The starting design is a 65-residue minibinder that lays two helices and the loop between them against an N-acetyltransferase domain-containing protein from Pseudoalteromonas. All structures and binding effects described here are computed, and none has been measured.

Target sequence: MRFTTPRLVLKSITHKDALALYSVLNDPLVAQYNDYGESLSHEQIKDLIQWDLEQGYLGLGCRMAITNAQGLLLGTVGLYDFDADKQSVNIGFELASAHWRHGYMSEAVQCILANIGQLLNISSDISVFAHLDENNERSAKLLLKLGFSKQSDNLYRKLLTA

Starting binder sequence: MSPLSERLRRRRLAKYRRSYAFYERVLEAVRRGEYPIPEASGLTPEQVIEIILRILRRMRALMAQ

This is the structural model for those sequences.
């Protein structure tokens, strides 16, 4: 699945992205807040990509590679653990620190939210949750700007209506 | 372990526990024939169960660290 924005191409992650994802997730500024642990090995990156693909096979989510026009992977944004009974899904995202402060993550997240019905194959309302480290002020400011509401120190939510 | 590292560890454990509970519900729905497996996947219910059981084993291992 593929989407374009003014500056970005978002494509489903594949195993061909492993080296680039390794670099993003092991970026020290990214890793201090990531969900996966410190100093991820190449084997752990391969397992994470496989997990993302399996989310897709099960209809539970996806990880999208964020690339520029030249095909450079800048980061990822994804949906996970879609729960049809609760009408909810989680969003996760990371961007290599060299590419911060250019609005790329805002552009990418808006693209995912705008296309969530196609990504999850739904036409209903859905609550999108983001779980953040309480000290991750940069991501918190981004989510608030995008219309998420703070639910607790570690949780943000946006209701998307059909 | 530093206070920052311990906070991150607790947050990761909380994530794994939420996902574990979620995958248990999906597993039971598949076993009952109540989970809508995407046709594009080409997976049988038995193959889906195997995938979920492997994910649950991985999560248990990660939570035990």
């Amino acid at each position: 699945m593929r989407f374009t924005t003014p500056r970005l191409v978002l494509k489903s992650i594949t195993h061909k992205d492993a080296l680039a994802l390794y670099s993003v997730l092991n970026d020290p500024l990214v890793a201090q807040y990531n969900d996966y642990g410190e100093s991820l090995s190449h084997e752990q990156i391969k397992d994470l990509i496989q997990w993302d693909l399996e989310q897709g096979y099960l209809g539970l989510g996806c990880r999208m590679a964020i690339t520029n026009a030249q095909g450079l992977l800048l980061g990822t944004v994804g949906l996970y653990d879609f729960d049809a009974d609760k009408q909810s899904v989680n969003i996760g995202f990371e961007l290599a620190s060299a590419h911060w402060r250019h609005g790329y993550m805002s552009e990418a997240v808006q693209c995912i939210l705008a296309n969530i019905g196609q990504l999850l194959n739904i036409s209903s309302d859905i609550s999108v949750f983001a779980h953040l480290d309480e000290n991750n002020e940069r991501s918190a400011k981004l989510l608030l700007k995008l219309g998420f509401s703070k639910q607790s120190d570690n949780l943000y939510r946006k209701l998307l209506t059909a | 372990m530093s206070p920052l590292s311990e906070r991150l560890r607790r947050r990761r454990l909380a994530k794994y526990r939420r996902s574990y509970a979620f995958y248990e519900r999906v597993l039971e729905a598949v076993r009952r024939g109540e989970y809508p497996i995407p046709e594009a996947s080409g997976l049988t219910p038995e193959q889906v169960i195997e995938i979920i059981l492997r994910i649950l084993r991985r999560m248990r291992a990660l939570m035990a660290q």

The binder's first helix runs along a string of acidic target loops, where its Arg7, Arg11, Lys15 and Arg25 form salt bridges with the target's Asp133, Asp35 and Asp83. The binder's loop and second helix rest on a target helix bearing Trp51, Glu54, Tyr57 and Leu58.

Each trial makes one or more swaps in the best design so far, called the reference, which is at first the starting design.

## Reversing a charge at position 6

What does Glu6Arg do? It leaves predicted binding essentially unchanged, and the swap is not kept. Neither side chain makes a steady contact with the target, which probably explains why this first-helix position tolerates opposite charges.

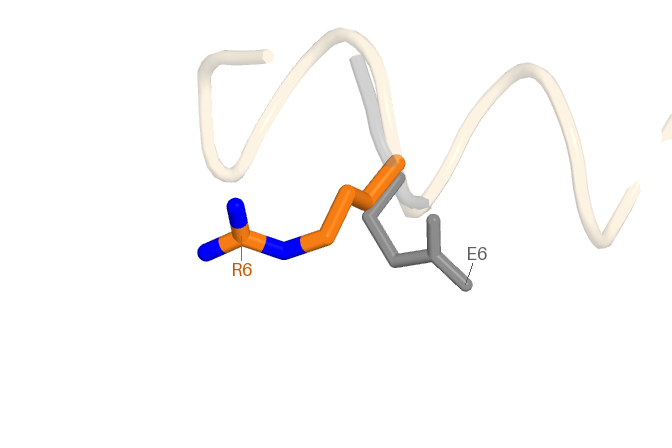
Glu6Arg has no target residue near enough to draw; in the close-ups, old side chains are gray, new ones orange and target residues blue. Throughout, dashed lines are the polar contacts of just the one model drawn; the text counts only contacts that most of the models share.

## Serine at position 12

How does Arg12Ser fare? Predicted binding is improved, and this design becomes the reference. The arginine lay against target Asp35, Tyr36 and Gly37, whereas serine hydrogen-bonds to the backbone of Asp35. On the second helix, binder Arg58 gains a salt bridge with target Asp47. Either new bond could contribute, so the lesson need not be that smaller is better.

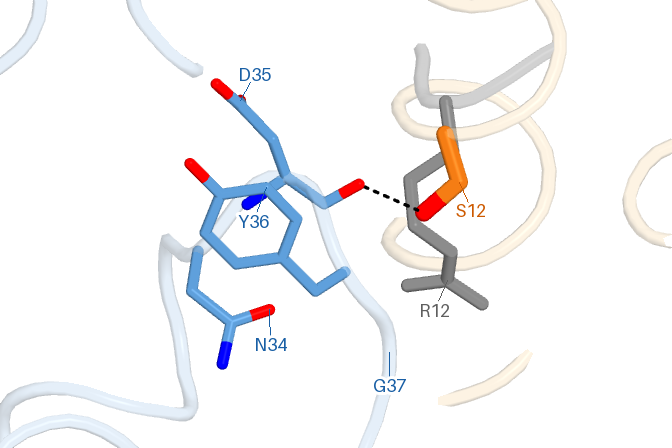
Arg12Ser beside target Asn34, Asp35, Tyr36 and Gly37.

## The first helix and the loop

What happens when Leu8His, Arg18Lys, Phe22His and Tyr35Phe come together? The result is expected to be a much weaker binder, so the reference stands.

Binder His8 trades leucine's packing on target Tyr33 and Glu38 for backbone hydrogen bonds to Ala31 and Gln32. Lys18 loses arginine's hydrogen bond to target His131, and His22 loses phenylalanine's contact with target Leu60. Lacking a hydroxyl, binder Phe35 cannot bond to the backbone of target Leu58. The cost cannot be assigned to any one swap.

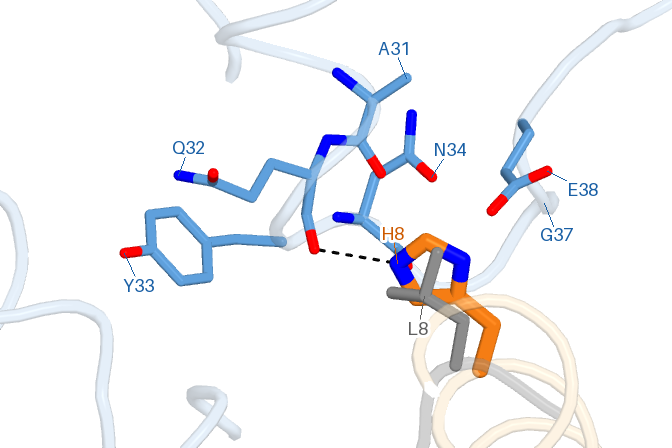
Leu8His with target Ala31, Gln32, Tyr33, Gly37 and Glu38.

## Valine at position 7

What comes of Arg7Val alone? Predicted binding is sharply reduced, and the swap is dropped. Arginine formed a salt bridge with target Asp133, while the short, uncharged valine finds no steady partner. Binder Arg11 also loses its salt bridge with target Asp35, suggesting that Arg7 helps seat this whole stretch of helix.

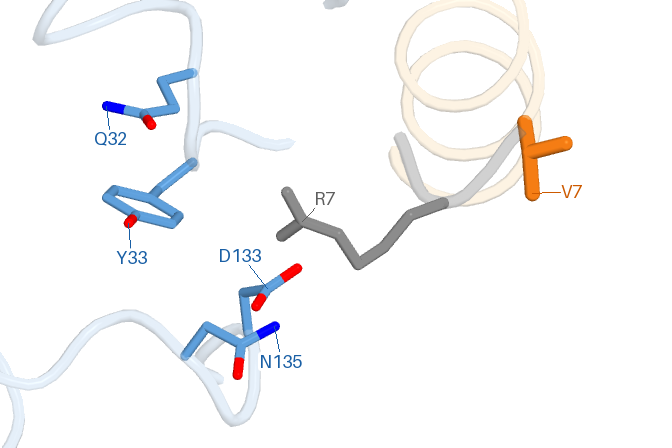
Arg7Val near target Gln32, Tyr33, Asp133 and Asn135.

## Positions 12, 15, 25 and 38

How does the binder respond to Ser12Asn, Lys15Ile, Arg25Ser and Pro38Asn? It is expected to bind far more weakly, and none of the swaps is kept. The model cannot place it reliably, so only the old contacts offer clues. Binder Lys15 and Arg25 paired with target Asp35 and Asp83, and removing their charges is a plausible cause. The swaps also disturb Ser12's bond to the target backbone and Pro38's seat on target Leu58.

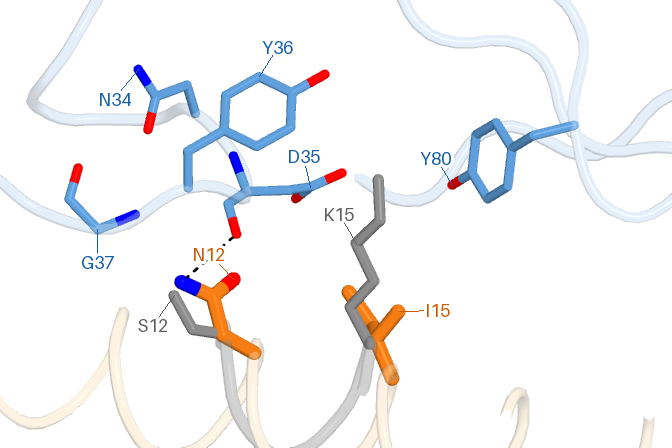
Ser12Asn and Lys15Ile with target Asp35, Tyr36, Gly37 and Tyr80.

## Positions 7 and 11

What follows from Arg7Ser with Arg11Gly? Predicted binding is greatly reduced, leaving the reference in place. Ser7 has no salt bridge to target Asp133. Arg11 paired with target Asp35 and hydrogen-bonded to the backbones of Tyr33, His131 and Leu132, but glycine only grazes Asp35. The binder shifts on the target and loses contacts at its Ser5 and Leu8. Glycine may also loosen the helix, though the swaps' effects cannot be separated.

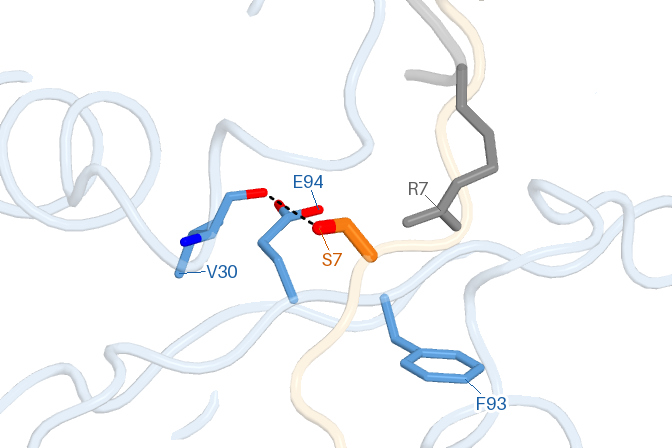
Arg7Ser, with the old binder laid onto the new pose, near target Val30, Phe93 and Glu94.

## Positions 22 and 38

Where do Phe22Asp and Pro38Ile lead? They give a much weaker predicted binder with no dependable pose, and both are discarded. Binder Phe22 lay on target Leu60, Asp81, Phe82 and Asp83, so an aspartate there would put negative charge among acids. That repulsion is a reasonable suspect, although replacing the proline that rests on target Leu58 may matter too.

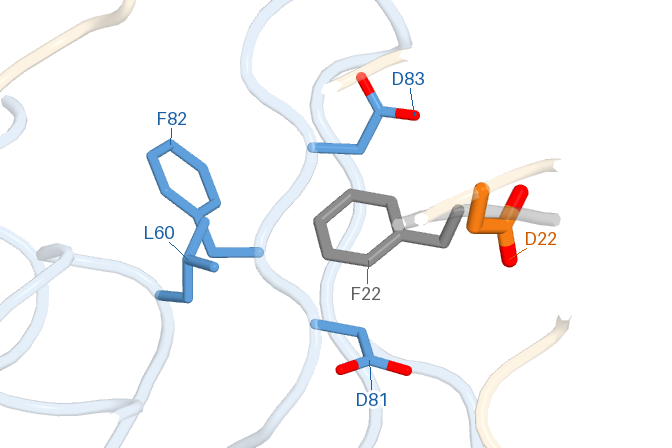
Phe22Asp, with the variant laid onto the earlier pose, beside target Leu60, Asp81, Phe82 and Asp83.

## Swaps along the whole chain

What is the effect of Arg11Tyr, Pro38Gln, Arg54Glu and Arg58Ala? Predicted binding is heavily reduced, and the reference holds.

Binder Tyr11 hydrogen-bonds to target Asp35 and the backbones of His131 and Leu132, but cannot form a salt bridge. Gln38 leaves target Leu58. On the second helix, the binder's new Glu54 faces the target's own Glu54, turning attraction into repulsion, and Ala58 gives up the salt bridge to target Asp47. The combined loss of positive charge likely suits this acidic surface poorly.

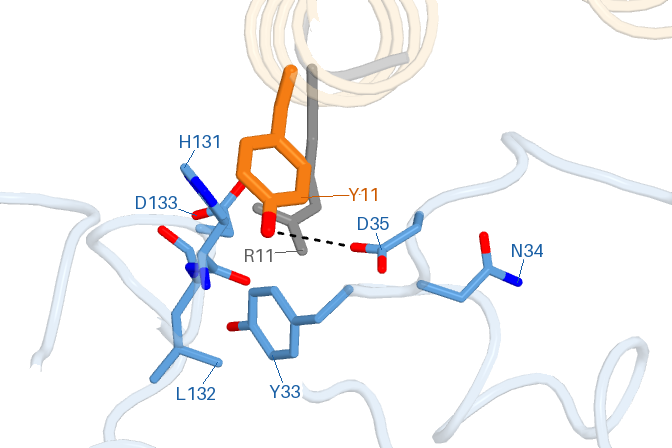
Arg11Tyr among target Tyr33, Asp35, His131, Leu132 and Asp133.

## Phenylalanine at position 8

What does Leu8Phe do on its own? The design is expected to be a far weaker binder and is set aside. Leucine packed against target Tyr33 and Glu38, while the ring lies on Asn34 and Gly37. Binder Arg11 rearranges too, leaving target Leu132 but gaining bonds to Asn34 and Asp133. A rigid ring may fit this loop badly, though the contacts alone do not explain so large a drop.

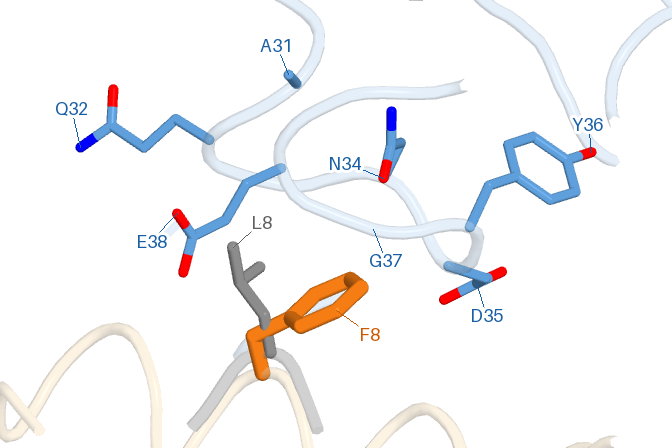
Leu8Phe with target Gln32, Asn34, Gly37 and Glu38.

## Positions 15 and 58

How do Lys15Leu and Arg58Asn turn out? Predicted binding falls steeply, and neither is carried forward. Lysine paired with target Asp35 and lay on Tyr80, whereas leucine settles against His131. Binder Asn58 loses arginine's salt bridge with target Asp47, and binder Ser19 loses its hydrogen bond to target Asp81. New packing elsewhere apparently fails to make up for the lost polar bonds.

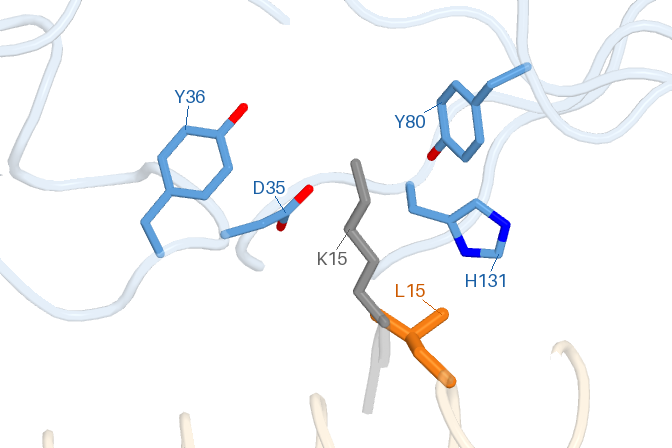
Lys15Leu near target Asp35, Tyr36, Tyr80 and His131.

## Leucine at position 38

What happens with Pro38Leu? Predicted binding is about the same, so the reference stays. Proline rested on target Leu58, and leucine makes no steady contact. Binder Ser12 and Tyr35 lose their bonds to the target backbone, while Lys15 gains a hydrogen bond to target Tyr80. These changes may offset one another, and the proline appears dispensable.

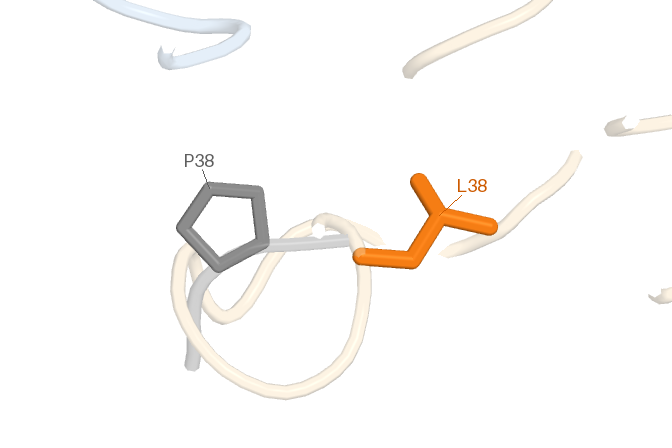
Pro38Leu, with the old binder laid onto the new pose and no target residue close enough to draw.

## Positions 11, 15, 23 and 43

What do Arg11Tyr, Lys15Gln, Tyr23Trp and Leu43Val do together? A much weaker binder is expected, with no reliable placement on the target, and the set is dropped. Binder Arg11 and Lys15 both paired with target Asp35, and their replacements are neutral. Tyr23's hydroxyl, which bonded to target Trp51 and Gln55, is also gone, while Leu43 only brushed target Tyr57. Leaving Asp35 without a positive partner is one likely contributor.

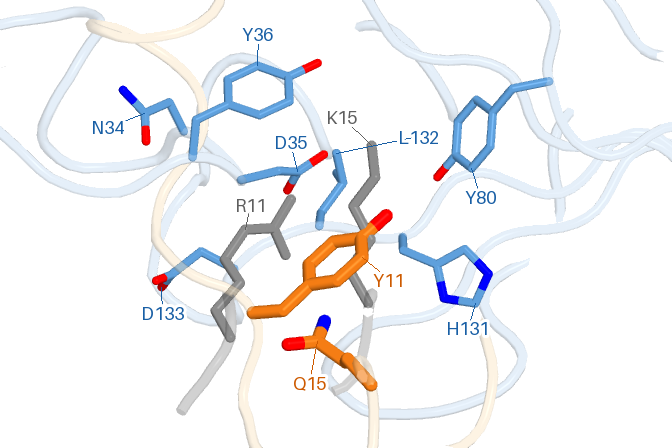
Arg11Tyr and Lys15Gln, with the variant laid onto the earlier pose, near target Asp35, Tyr80, His131 and Asp133.

## A pair on the second helix

How do Val48Ala and Ile55Lys fare? Predicted binding is improved, and both swaps enter the new reference. Binder Ala48 largely withdraws from target Leu58, where valine packed. Lys55 keeps isoleucine's contact with target Trp51, and adds a hydrogen bond to its backbone and a salt bridge with target Glu54. Binder Ser41 also gains a bond to the backbone of target Tyr57. This trial alone cannot say which swap helps.

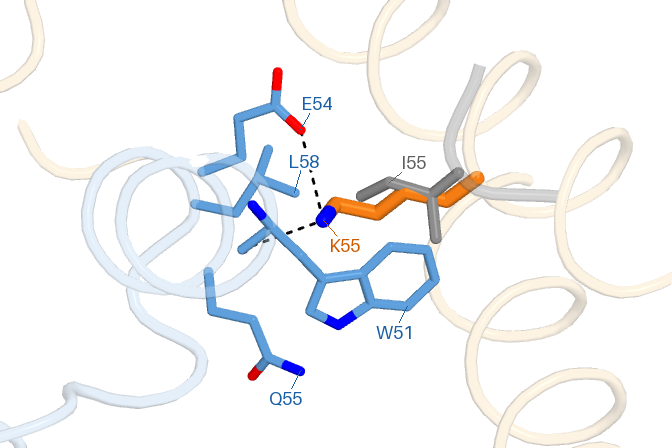
Ile55Lys with target Trp51, Glu54, Gln55 and Leu58.

## Isoleucine at position 55

What does Lys55Ile do with Ala48 still in place? Predicted binding is effectively unchanged, and the reference keeps its lysine. Isoleucine still packs on target Trp51 but makes neither of lysine's polar bonds, while binder Tyr23 regains a hydrogen bond to Trp51. The salt bridge therefore seems optional. Ala48 may account for much of the previous gain, perhaps by letting the binder settle differently.

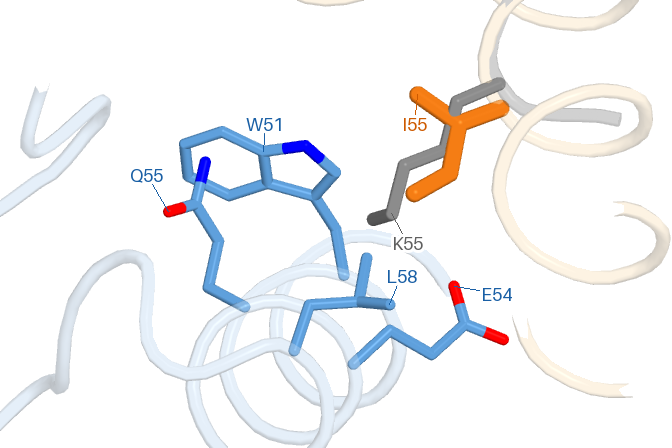
Lys55Ile beside target Trp51, Glu54, Gln55 and Leu58.

## Positions 7, 11, 18 and 55

What results from Arg7Leu, Arg11Glu, Arg18Lys and Lys55Val? Predicted binding is strongly reduced, and all are left behind. Binder Glu11 puts a like charge beside target Asp35, in place of arginine's salt bridge and backbone bonds. Lys18 loses target His131, and Leu7 has no steady contact, though Arg7 only skims Asp133 in this reference. Val55 still packs on target Trp51. The charge reversal is the most natural suspect, but it is not tested alone.

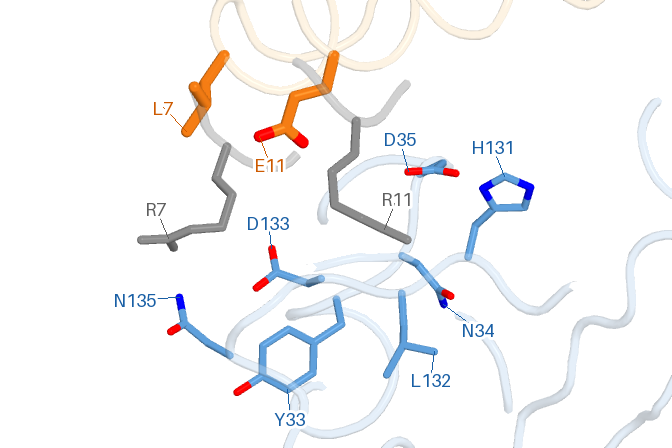
Arg11Glu and Arg7Leu near target Tyr33, Asp35, His131, Asp133 and Asn135.

## Along the first helix

What do Leu4Arg, Leu8Lys, Ser12Arg and Phe22Leu bring? The design is expected to be a stronger binder and becomes the reference.

Binder Arg4 keeps leucine's contact with target Gln32 and adds a salt bridge to target Glu38. Lys8 pairs with Glu38 too, exchanging leucine's broad packing for hydrogen bonds to Asn34 and the backbone of Ala31. The restored Arg12 now makes the bond to the Asp35 backbone that serine made, while Leu22 keeps target Asp81 and Asp83 but leaves Leu60 and Phe82. Flexible, positive side chains around Glu38 are an appealing explanation, though no single swap can take the credit.

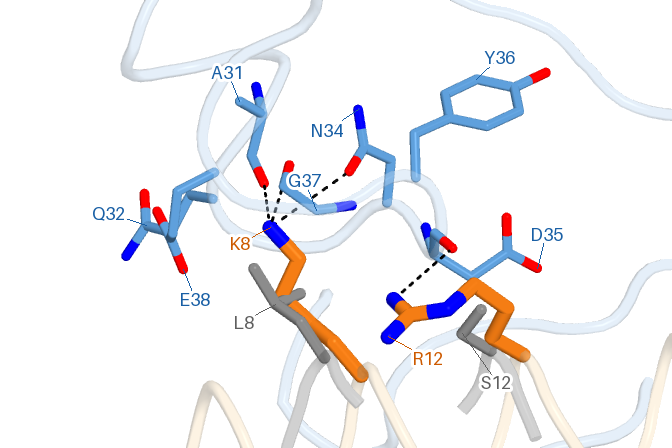
Leu8Lys and Ser12Arg with target Ala31, Asn34, Asp35 and Glu38.

## The resulting design

This reference is the best design overall, with a confidently modelled interface and predicted binding much improved over the start. Its net swaps are Leu4Arg, Leu8Lys, Phe22Leu, Val48Ala and Ile55Lys.

Final binder sequence: MSPRSERKRRRRLAKYRRSYALYERVLEAVRRGEYPIPEASGLTPEQAIEIILRKLRRMRALMAQ

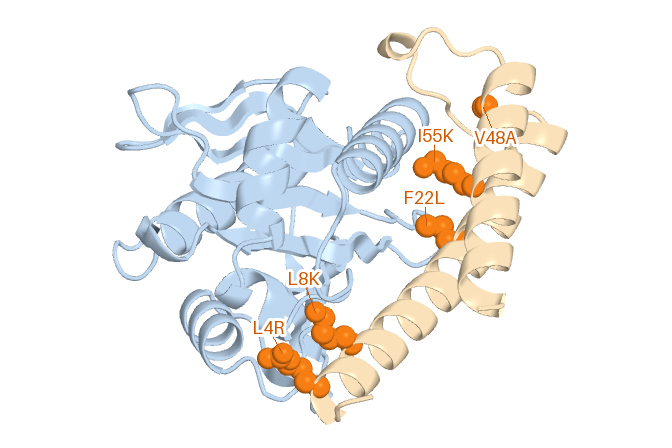
The whole final complex, with the target pale blue, the binder pale orange and side chains that differ from the start as orange spheres.

## What this target wants

The predictions favor a first helix that presents long, positive side chains to the target's acidic loops. Binder Arg7, by target Asp133, has the most direct support. Binder Arg11 and Lys15, around target Asp35, also appear to carry the interface, although they were only changed in combination. The best model adds Arg4 and Lys8 at target Glu38, and retains Arg18 at His131 and Arg25 at Asp83.

Binder position 12 appears to suit serine or arginine bonded to the Asp35 backbone, and position 22 a hydrophobic leucine or phenylalanine. On the second helix, the predictions favor a small residue at 48 and either lysine or isoleucine at 55 to cover target Trp51. Binder positions 6 and 38 tolerate the single swaps tried.

The predictions argue against an aromatic ring at binder position 8 and against stripping positive charge from 7, 11 or 15. They also discourage acidic side chains at binder positions 11, 22 and 54, where the target already presents negative charge.